Substitutions in a nanobody against a CENP-V/GFA domain-containing protein

The target was a bacterial CENP-V/GFA domain-containing protein.

Target sequence: MIDTCAHTSPIALPLTGSCLCGAIAYELRSSPKAVSHCHCRICQKAHGAAFATYGSVPTKDLVFTQGQEQLRSFASSPGITRCFCQQCGSSLTWHSAHYAEGAWISVALATLDSELVVGGQRHVNRGVGMGWVDWE

Starting nanobody, numbered sequentially rather than by an antibody scheme: EVQLVESGGGLVQPGGSLRLSCAASGFFIRVNSMAWVRQAPGKGLEWVATIKRFDGSTDYVDSVKGRFTISRDNAKKSLYLQMNSLRAEDTAVYYCAKLYPESTEIQSRGQGTLVTVSS

Predicted starting complex, target first:
Amino acid sequence: MIDTCAHTSPIALPLTGSCLCGAIAYELRSSPKAVSHCHCRICQKAHGAAFATYGSVPTKDLVFTQGQEQLRSFASSPGITRCFCQQCGSSLTWHSAHYAEGAWISVALATLDSELVVGGQRHVNRGVGMGWVDWE
Amino acid sequence: EVQLVESGGGLVQPGGSLRLSCAASGFFIRVNSMAWVRQAPGKGLEWVATIKRFDGSTDYVDSVKGRFTISRDNAKKSLYLQMNSLRAEDTAVYYCAKLYPESTEIQSRGQGTLVTVSS
């Protein structure tokens, strides 16, 4: 078993998550990679927030266990699909058909119900963020 | 302020060629990934081609590979799309787009230029 952190045991898989109203539930069969906090205007509008936090798994490792029929999608740019719960609006996934021929999908990590141990994370697109948000 | 102004669209017969231009201002093209996207009548927006920031590597949607070439001239602050062997299904409004670097989502685009391929 690969240890992902020198100070902690790996968090047990699968990780589980759900939308706000609970109609949709999912599992992650691998640990999210490339964790980022994206401040771009599209993420801000899609989430109504100063930034959105995503991590990526192979698309095959994201499995909806409940309520997949409640998903709705929006094409925010060509080849980019954002899925959300039609009942409560929770943003759940971001997917690019272009990157690695669609083999990876990004999950809105704030919707996880499991604990997550992250080896690294970064903020991206901060220069295009909201100028009125005070970070201190 | 970022501005993108497309030009070079028009009416052309099948098998013909057009060269689209995009004049960019308010940013440096070399340090940004740029794309051409298009919207056919009654359809959604379709990605056509990307030229990546810095190294200038290119990628194309399969339907235009071998027929279209994206290029840039950093000194003239211009992006180009050479379109050869045009087909009726290439009819669309073509937009020049500046992309966010990580997500490749469209950050900015221009007003578009209409390309009509019809006999």
């Amino acid at each position: 078993m690969i240890d992902t952190c020198a100070h902690t045991s790996p968090i047990a898989l699968p990780l589980t998550g759900s939308c706000l109203c609970g109609a949709i539930a999912y599992e992650l069969r691998s640990s999210p990679k490339a964790v980022s906090h994206c401040h771009c205007r599209i993420c801000q509008k899609a989430h109504g927030a100063a930034f959105a936090t995503y991590g990526s798994v192979p698309t095959k490792d994201l499995v909806f266990t409940q309520g997949q029929e409640q998903l709705r999608s929006f094409a925010s740019s060509p080849g980019i699909t954002r899925c959300f719960c039609q009942q409560c609006g929770s943003s759940l996934t971001w997917h690019s058909a272009h990157y690695a021929e669609g083999a990876w999908i990004s999950v809105a990590l704030a919707t996880l119900d499991s604990e997550l141990v992250v080896g690294g994370q970064r903020h991206v697109n901060r220069g295009v963020g909201m100028g009125w948000v005070d970070w201190e | 302020e970022v501005q993108l102004v497309e030009s070079g669209g028009g009416l052309v017969q099948p098998g013909g060629s057009l060269r689209l231009s995009c004049a960019a201002s308010g940013f440096f093209i070399r340090v940004n990934s740029m794309a051409w996207v298009r919207q056919a009548p009654g359809k959604g927006l379709e990605w056509v081609a990307t030229i990546k920031r810095f190294d200038g590597s290119t990628d194309y949607v399969d339907s235009v590979k071998g027929r279209f070439t994206i290029s840039r001239d950093n000194a003239k602050k211009s992006l180009y799309l050479q379109m050869n062997s045009l087909r009726a299904e290439d009819t669309a409004v073509y937009y020049c787009a500046k992309l966010y670097p990580e997500s490749t989502e469209i950050q900015s685009r221009g007003q578009g230029t209409l390309v009509t391929v019809s006999s």

All structures here were predicted, and the binding outcomes were computed from them, not measured.

The starting nanobody served as the template, the best design so far. Its first variant, Glu102Lys in the CDR3 loop, was predicted to bind far worse. The glutamate had formed a salt bridge with target Arg122 and rested against target Val124, whereas the lysine variant could not be placed reliably on the target. Turning an attractive charge pair into two neighbouring positive charges was the likely cause.

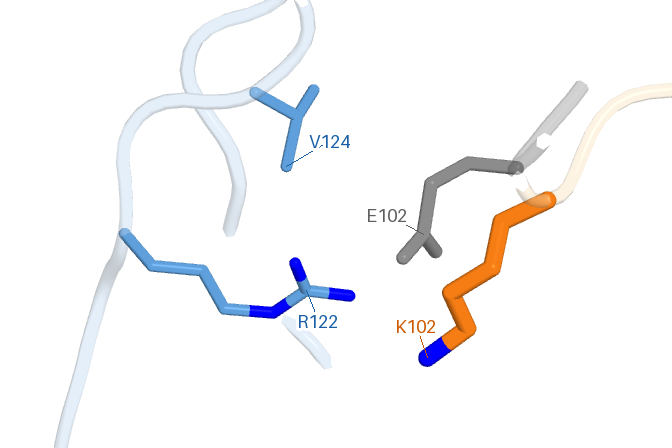
Glu102Lys overlaid on the template's pose, with the old side chain in gray, the new one in orange, and target Arg122 and Val124 in blue. Only one of the repeated predictions is pictured each time, with dashes for its possible hydrogen bonds; only those that persist from model to model count as bonds in the text.

Ile106Asn, also in CDR3, had a strongly negative predicted effect. The isoleucine had lain against target Pro78 while its backbone hydrogen-bonded to target Ser77, and no dependable complex emerged with asparagine. Because asparagine offers the same backbone groups, the loss probably came from putting a polar amide against the nonpolar proline ring.

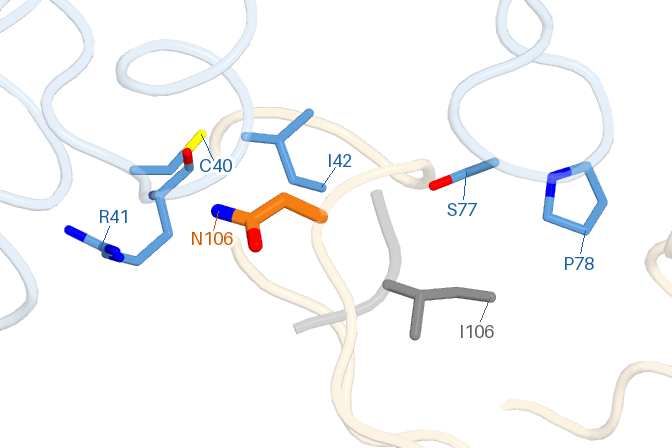
Ile106Asn overlaid on the template's pose, with target Ile42, Ser77 and Pro78.

With Tyr100Ile in CDR3, the nanobody was predicted to bind much worse. The tyrosine had covered target Cys40 and Ile42 and hydrogen-bonded to the backbone of target Arg41. The variant's placement was uncertain. Isoleucine is hydrophobic but shorter, branched near the backbone and without a hydroxyl, so hydrophobicity alone seemed insufficient here.

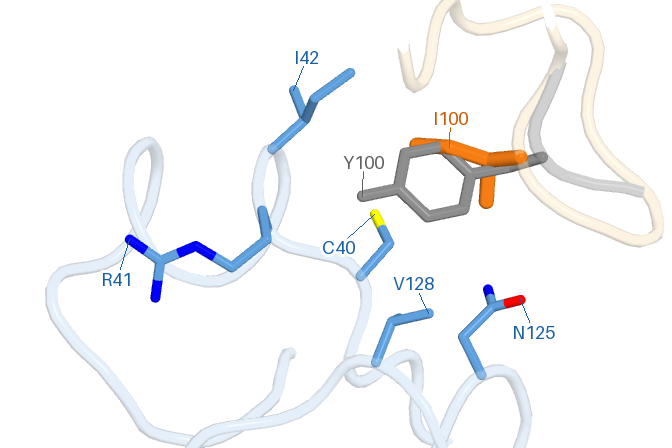
Tyr100Ile overlaid on the template's pose, with target Cys40, Arg41 and Ile42.

The predicted effect of Thr104Lys in CDR3 was negative. The threonine had only grazed target Ile80, yet the lysine variant found no convincing position on the target. So light a contact did not explain the result, although a long, charged side chain may have been hard to accommodate.

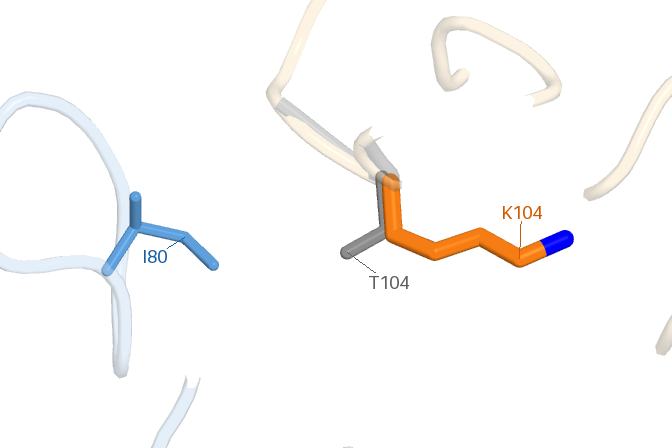
Thr104Lys beside target Ile80.

A variant combining Ser33Trp in CDR1, Ser57Gly in CDR2 and Glu102Val in CDR3 was predicted to bind far worse. Neither serine had made consistent contact with the target, while valine could not reproduce the glutamate's salt bridge to target Arg122. That loss was a plausible cause, but with simultaneous changes and no trustworthy model of the complex, the blame could not be assigned.

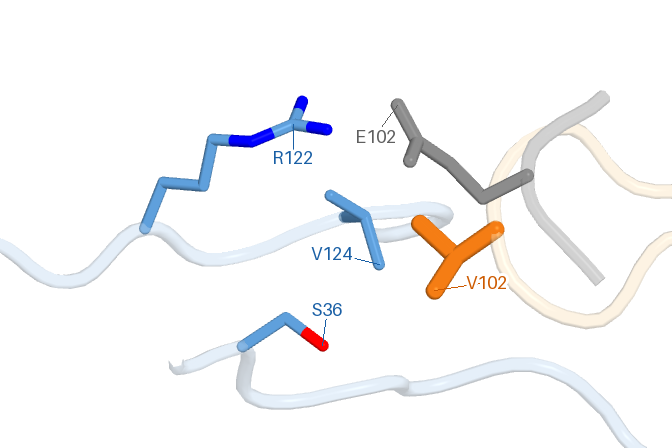
Glu102Val with target Ser36, Arg122 and Val124.

For Tyr100Glu, the predicted effect was large and negative. The ring that had lain on target Cys40 and Ile42 gave way to a carboxylate, and the binding geometry became unclear. Stripping water from a charged group is costly, and this nonpolar patch probably offered little in return.

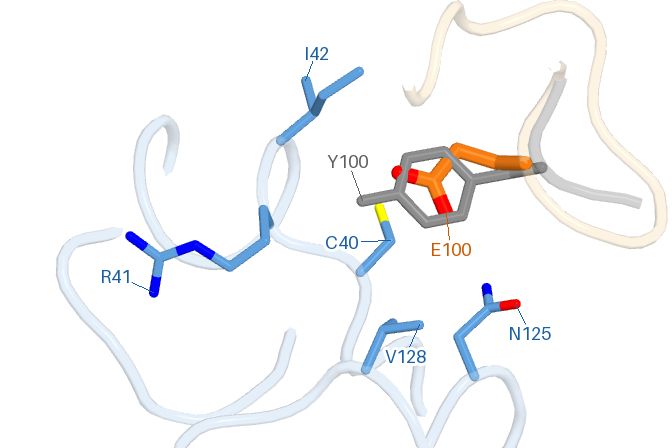
Tyr100Glu overlaid on the template's pose, near target Cys40, Arg41 and Ile42.

Together, the CDR3 substitutions Tyr100Phe, Glu102Gly and Glu105Lys gave a variant predicted to bind much worse. Binder Glu105 had sat against target Ile42, Ser77 and Ile80, hydrogen-bonded to target Ser76, Ser77 and Trp94, and formed a salt bridge with target Arg82. The variant, which had no reliable placement, reversed that charge and also removed the hydroxyl at position 100 and the acid at 102. Any of these could have contributed.

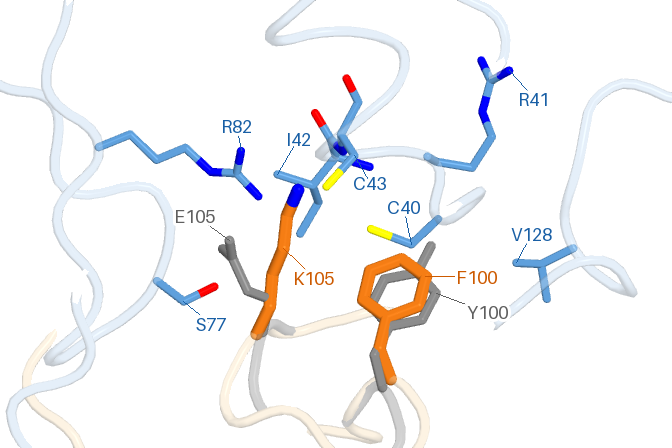
Glu105Lys and Tyr100Phe overlaid on the template's pose, with target Cys40, Ile42, Ser77 and Arg82.

Ser103Arg in CDR3 had a positive predicted effect, and this variant became the template. Where serine had touched only target Trp94, arginine also reached target Cys38, Cys43 and Tyr54 and hydrogen-bonded to target Ser106. Its long chain and flat, polar tip apparently filled space among sulfur-containing and aromatic side chains that serine had left empty. Nearby, binder Pro101 gained packing and a backbone hydrogen bond with target Asn125, while binder Glu105 lost a hydrogen bond to target Ser77 and gained contact with target Ser76.

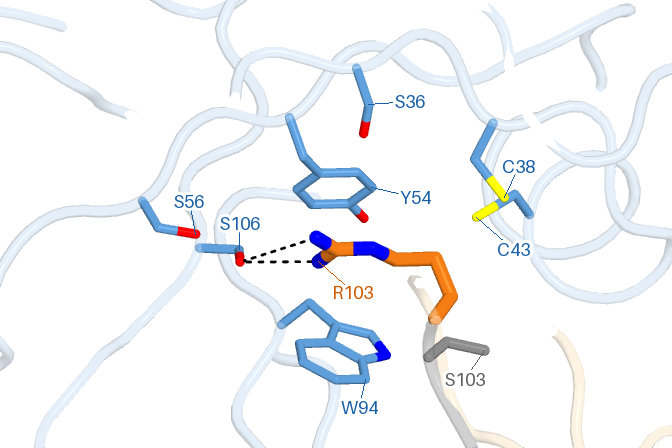
Ser103Arg among target Cys38, Cys43, Tyr54, Trp94 and Ser106.

Adding Asp59Tyr in CDR2 produced a variant predicted to bind better, making it the new template. Aspartate had merely brushed target His98, whereas tyrosine settled against both that residue and target Tyr99, suggesting that a ring suited this aromatic patch more than a short acid did. Binder Ser33 and Thr50 gained hydrogen bonds to target Tyr99 and His98, respectively, and binder Trp47 met target Ala97. Binder Glu105 lost its packing against target Ser76 and Trp94.

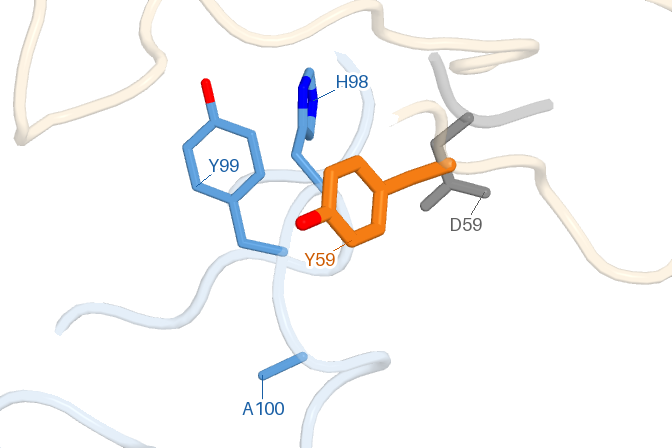
Asp59Tyr with target His98, Tyr99 and Ala100.

The combination of Tyr59Asp, Arg103Thr and Glu105Lys was predicted to bind far worse. It removed the ring beside target His98 and Tyr99, shortened the side chain reaching target Cys38 and Tyr54, and replaced the acidic partner of target Arg82 with a base. No credible complex resulted, and the individual costs could not be separated.

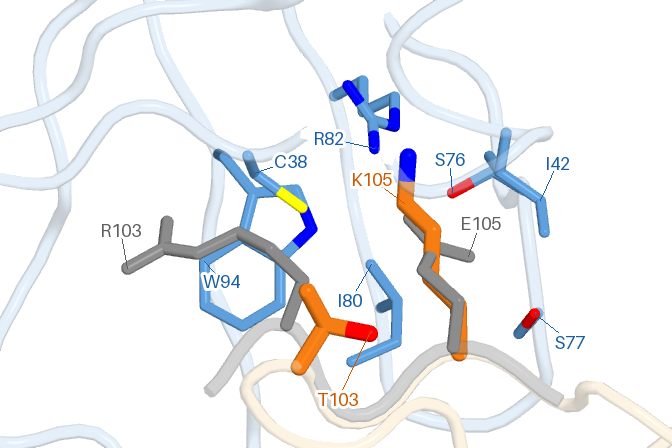
Glu105Lys and Arg103Thr overlaid on the template's pose, with target Cys38, Ser76, Arg82 and Trp94.

Glu105Asp had a negative predicted effect. Aspartate kept the salt bridge to target Arg82, the packing and most hydrogen bonds, but lost the one to the backbone of target Ser77. Elsewhere, binder Trp47 lost a hydrogen bond to target His98, and binder Thr104 lost contacts with target Ser96 and His98. Reaching the same partners with a side chain one carbon shorter may have pulled the rest of the nanobody out of position.

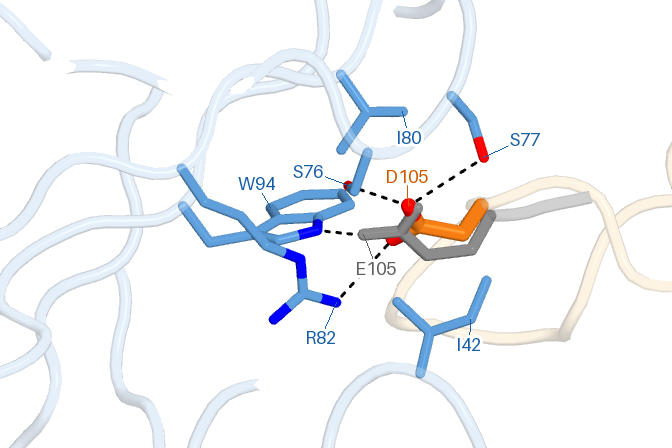
Glu105Asp with target Ser76, Ser77, Arg82 and Trp94.

On its own, Arg103Thr gave a variant predicted to bind much worse. Arginine had spanned target Cys38, Cys43, Tyr54, Trp94 and Ser106, and with threonine the nanobody had no well-defined position. Like the original serine, threonine was presumably too short to fill this pocket.

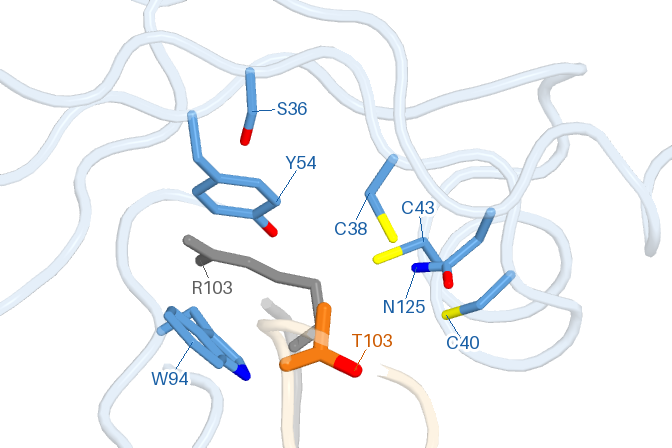
Arg103Thr with target Cys38, Cys43, Tyr54 and Trp94.

Val31Thr in CDR1, Tyr59Leu in CDR2 and Pro101Ser in CDR3 had a positive joint effect on predicted binding, and all three joined Arg103 in the template. Position 31 made no lasting target contact before or after. Leucine only skimmed target His98, giving up the tyrosine's aromatic packing, while serine kept the backbone hydrogen bond to target Asn125 without the proline's packing.

Elsewhere, binder Tyr100 regained its hydrogen bond to the backbone of target Arg41, and binder Glu105 again nestled against target Ser76 and Trp94. Binder Ser33, Val37 and Trp47 lost contacts with target Tyr99, Pro78 and Ala97, respectively. CDR3 may have seated more comfortably, but no single substitution could be credited. Tyrosine at 59 was evidently dispensable in this combination.

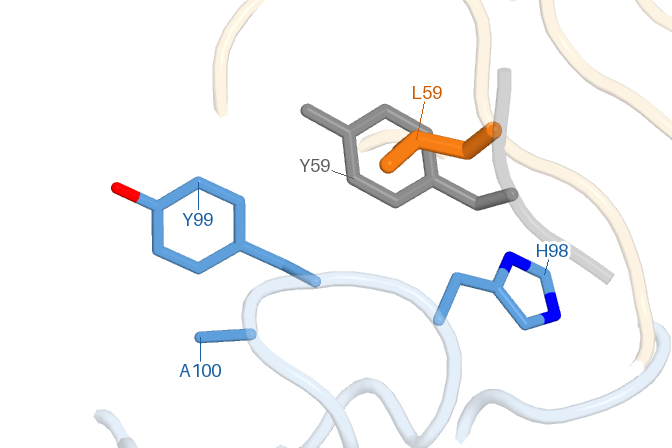
Tyr59Leu with target His98, Tyr99 and Ala100.

The Arg53Glu variant, altered in CDR2, was predicted to bind worse. The binder's arginine had stood near target Arg122, so reversing its charge might have been expected to replace repulsion with attraction. Glutamate, however, formed no persistent target contact, although binder Glu105 gained a hydrogen bond to target Ser77. The contacts did not account for the decline.

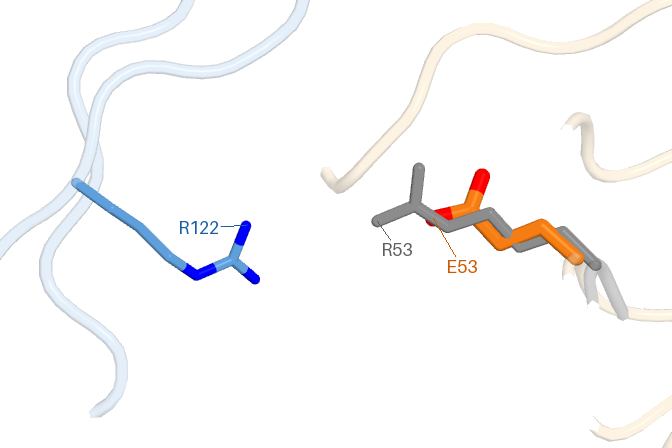
Arg53Glu with target Arg122.

A strongly negative predicted effect followed Glu105Tyr. Glutamate had fitted among target Ile42, Ser76, Ser77, Ile80 and Trp94 while pairing with target Arg82, and the tyrosine variant could not be positioned with confidence. A neutral ring cannot supply that salt bridge and was probably too bulky for the site.

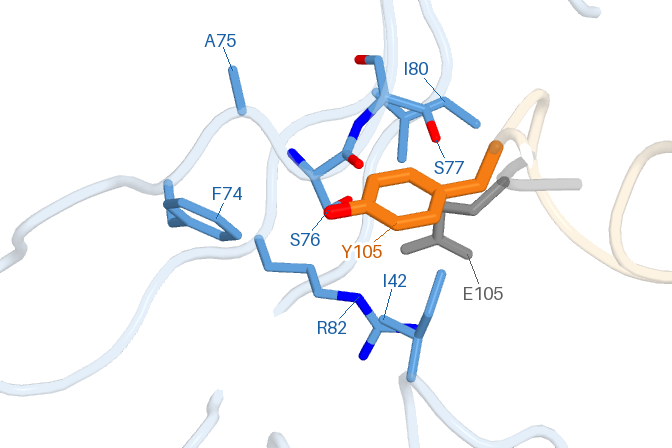
Glu105Tyr overlaid on the template's pose, with target Ile42, Ser76, Ser77, Ile80 and Arg82.

With Lys52Asn in CDR2 and Tyr100Arg and Glu105Arg in CDR3, the nanobody was predicted to bind far worse. The lysine had made only glancing contact with target Tyr99. In contrast, binder Tyr100 had covered target Cys40, Ile42, Asn125 and Val128, and binder Glu105 had paired with target Arg82. The new positive charges were therefore the likelier culprits, but they were not tested separately and the variant yielded no clear binding arrangement.

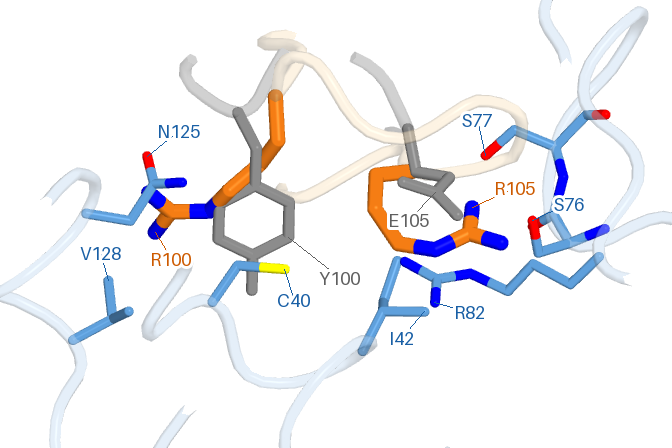
Glu105Arg and Tyr100Arg overlaid on the template's pose, with target Cys40, Ile42, Arg82 and Val128.

Tyr100Leu had a negative predicted effect. Leucine held on to target Cys40 and Ile42 but lost the contacts with target Asn125 and Val128 and the hydrogen bond to the backbone of target Arg41. It appeared to do part of the tyrosine's job, with the rest requiring the ring's reach and its hydroxyl.

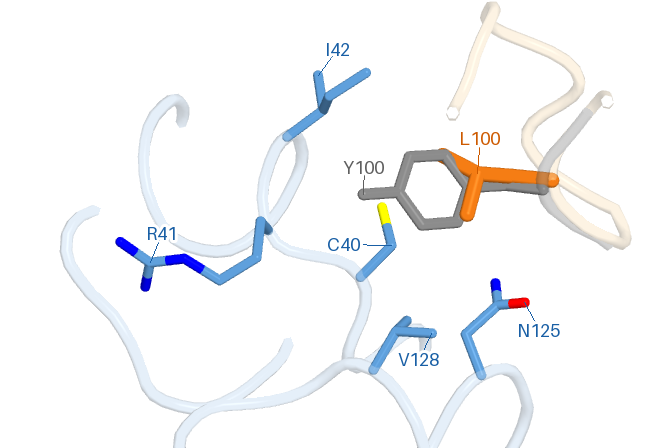
Tyr100Leu with target Cys40, Arg41, Ile42, Asn125 and Val128.

The best design overall carried Val31Thr, Asp59Leu, Pro101Ser and Ser103Arg relative to the start. It was predicted to bind far better than the starting nanobody, with moderate confidence in the modelled interface.

Final sequence: EVQLVESGGGLVQPGGSLRLSCAASGFFIRTNSMAWVRQAPGKGLEWVATIKRFDGSTLYVDSVKGRFTISRDNAKKSLYLQMNSLRAEDTAVYYCAKLYSERTEIQSRGQGTLVTVSS

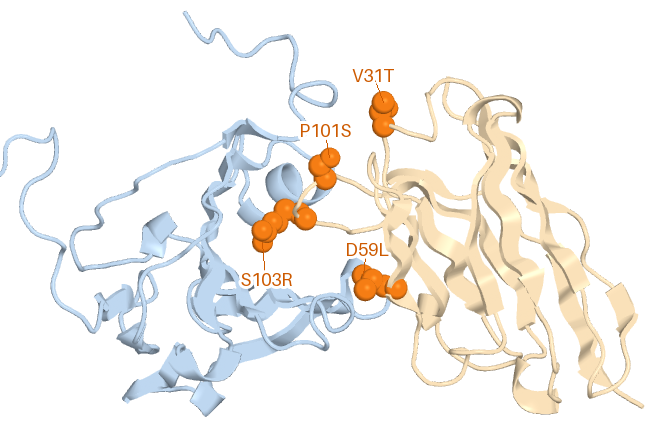
The whole final complex, with the target in pale blue, the binder in pale orange, and side chains that differ from the start as orange spheres.

For this target, the predictions favored an interface carried by CDR3. Binder position 100 did best with tyrosine, covering target Cys40, Ile42, Asn125 and Val128 and bonding to the backbone of target Arg41. Position 102 favored glutamate opposite target Arg122, and 103 favored a long arginine in the pocket of target Cys38, Cys43, Tyr54 and Trp94. Position 105 called for both the charge and the length of glutamate to engage target Arg82, Ser76 and Trp94. At 106, nonpolar isoleucine suited target Pro78, supported by the binder's framework Leu45 and Trp47. Positions 59 and 101 appeared more flexible in their requirements.

The predictions disfavored positive charge at binder position 102, lysine at 104, short side chains at 103, aliphatic or acidic replacements at 100, any tested departure from glutamate at 105, and a polar amide at 106. They also favored keeping binder Arg53 over glutamate, despite the positive charge nearby on the target.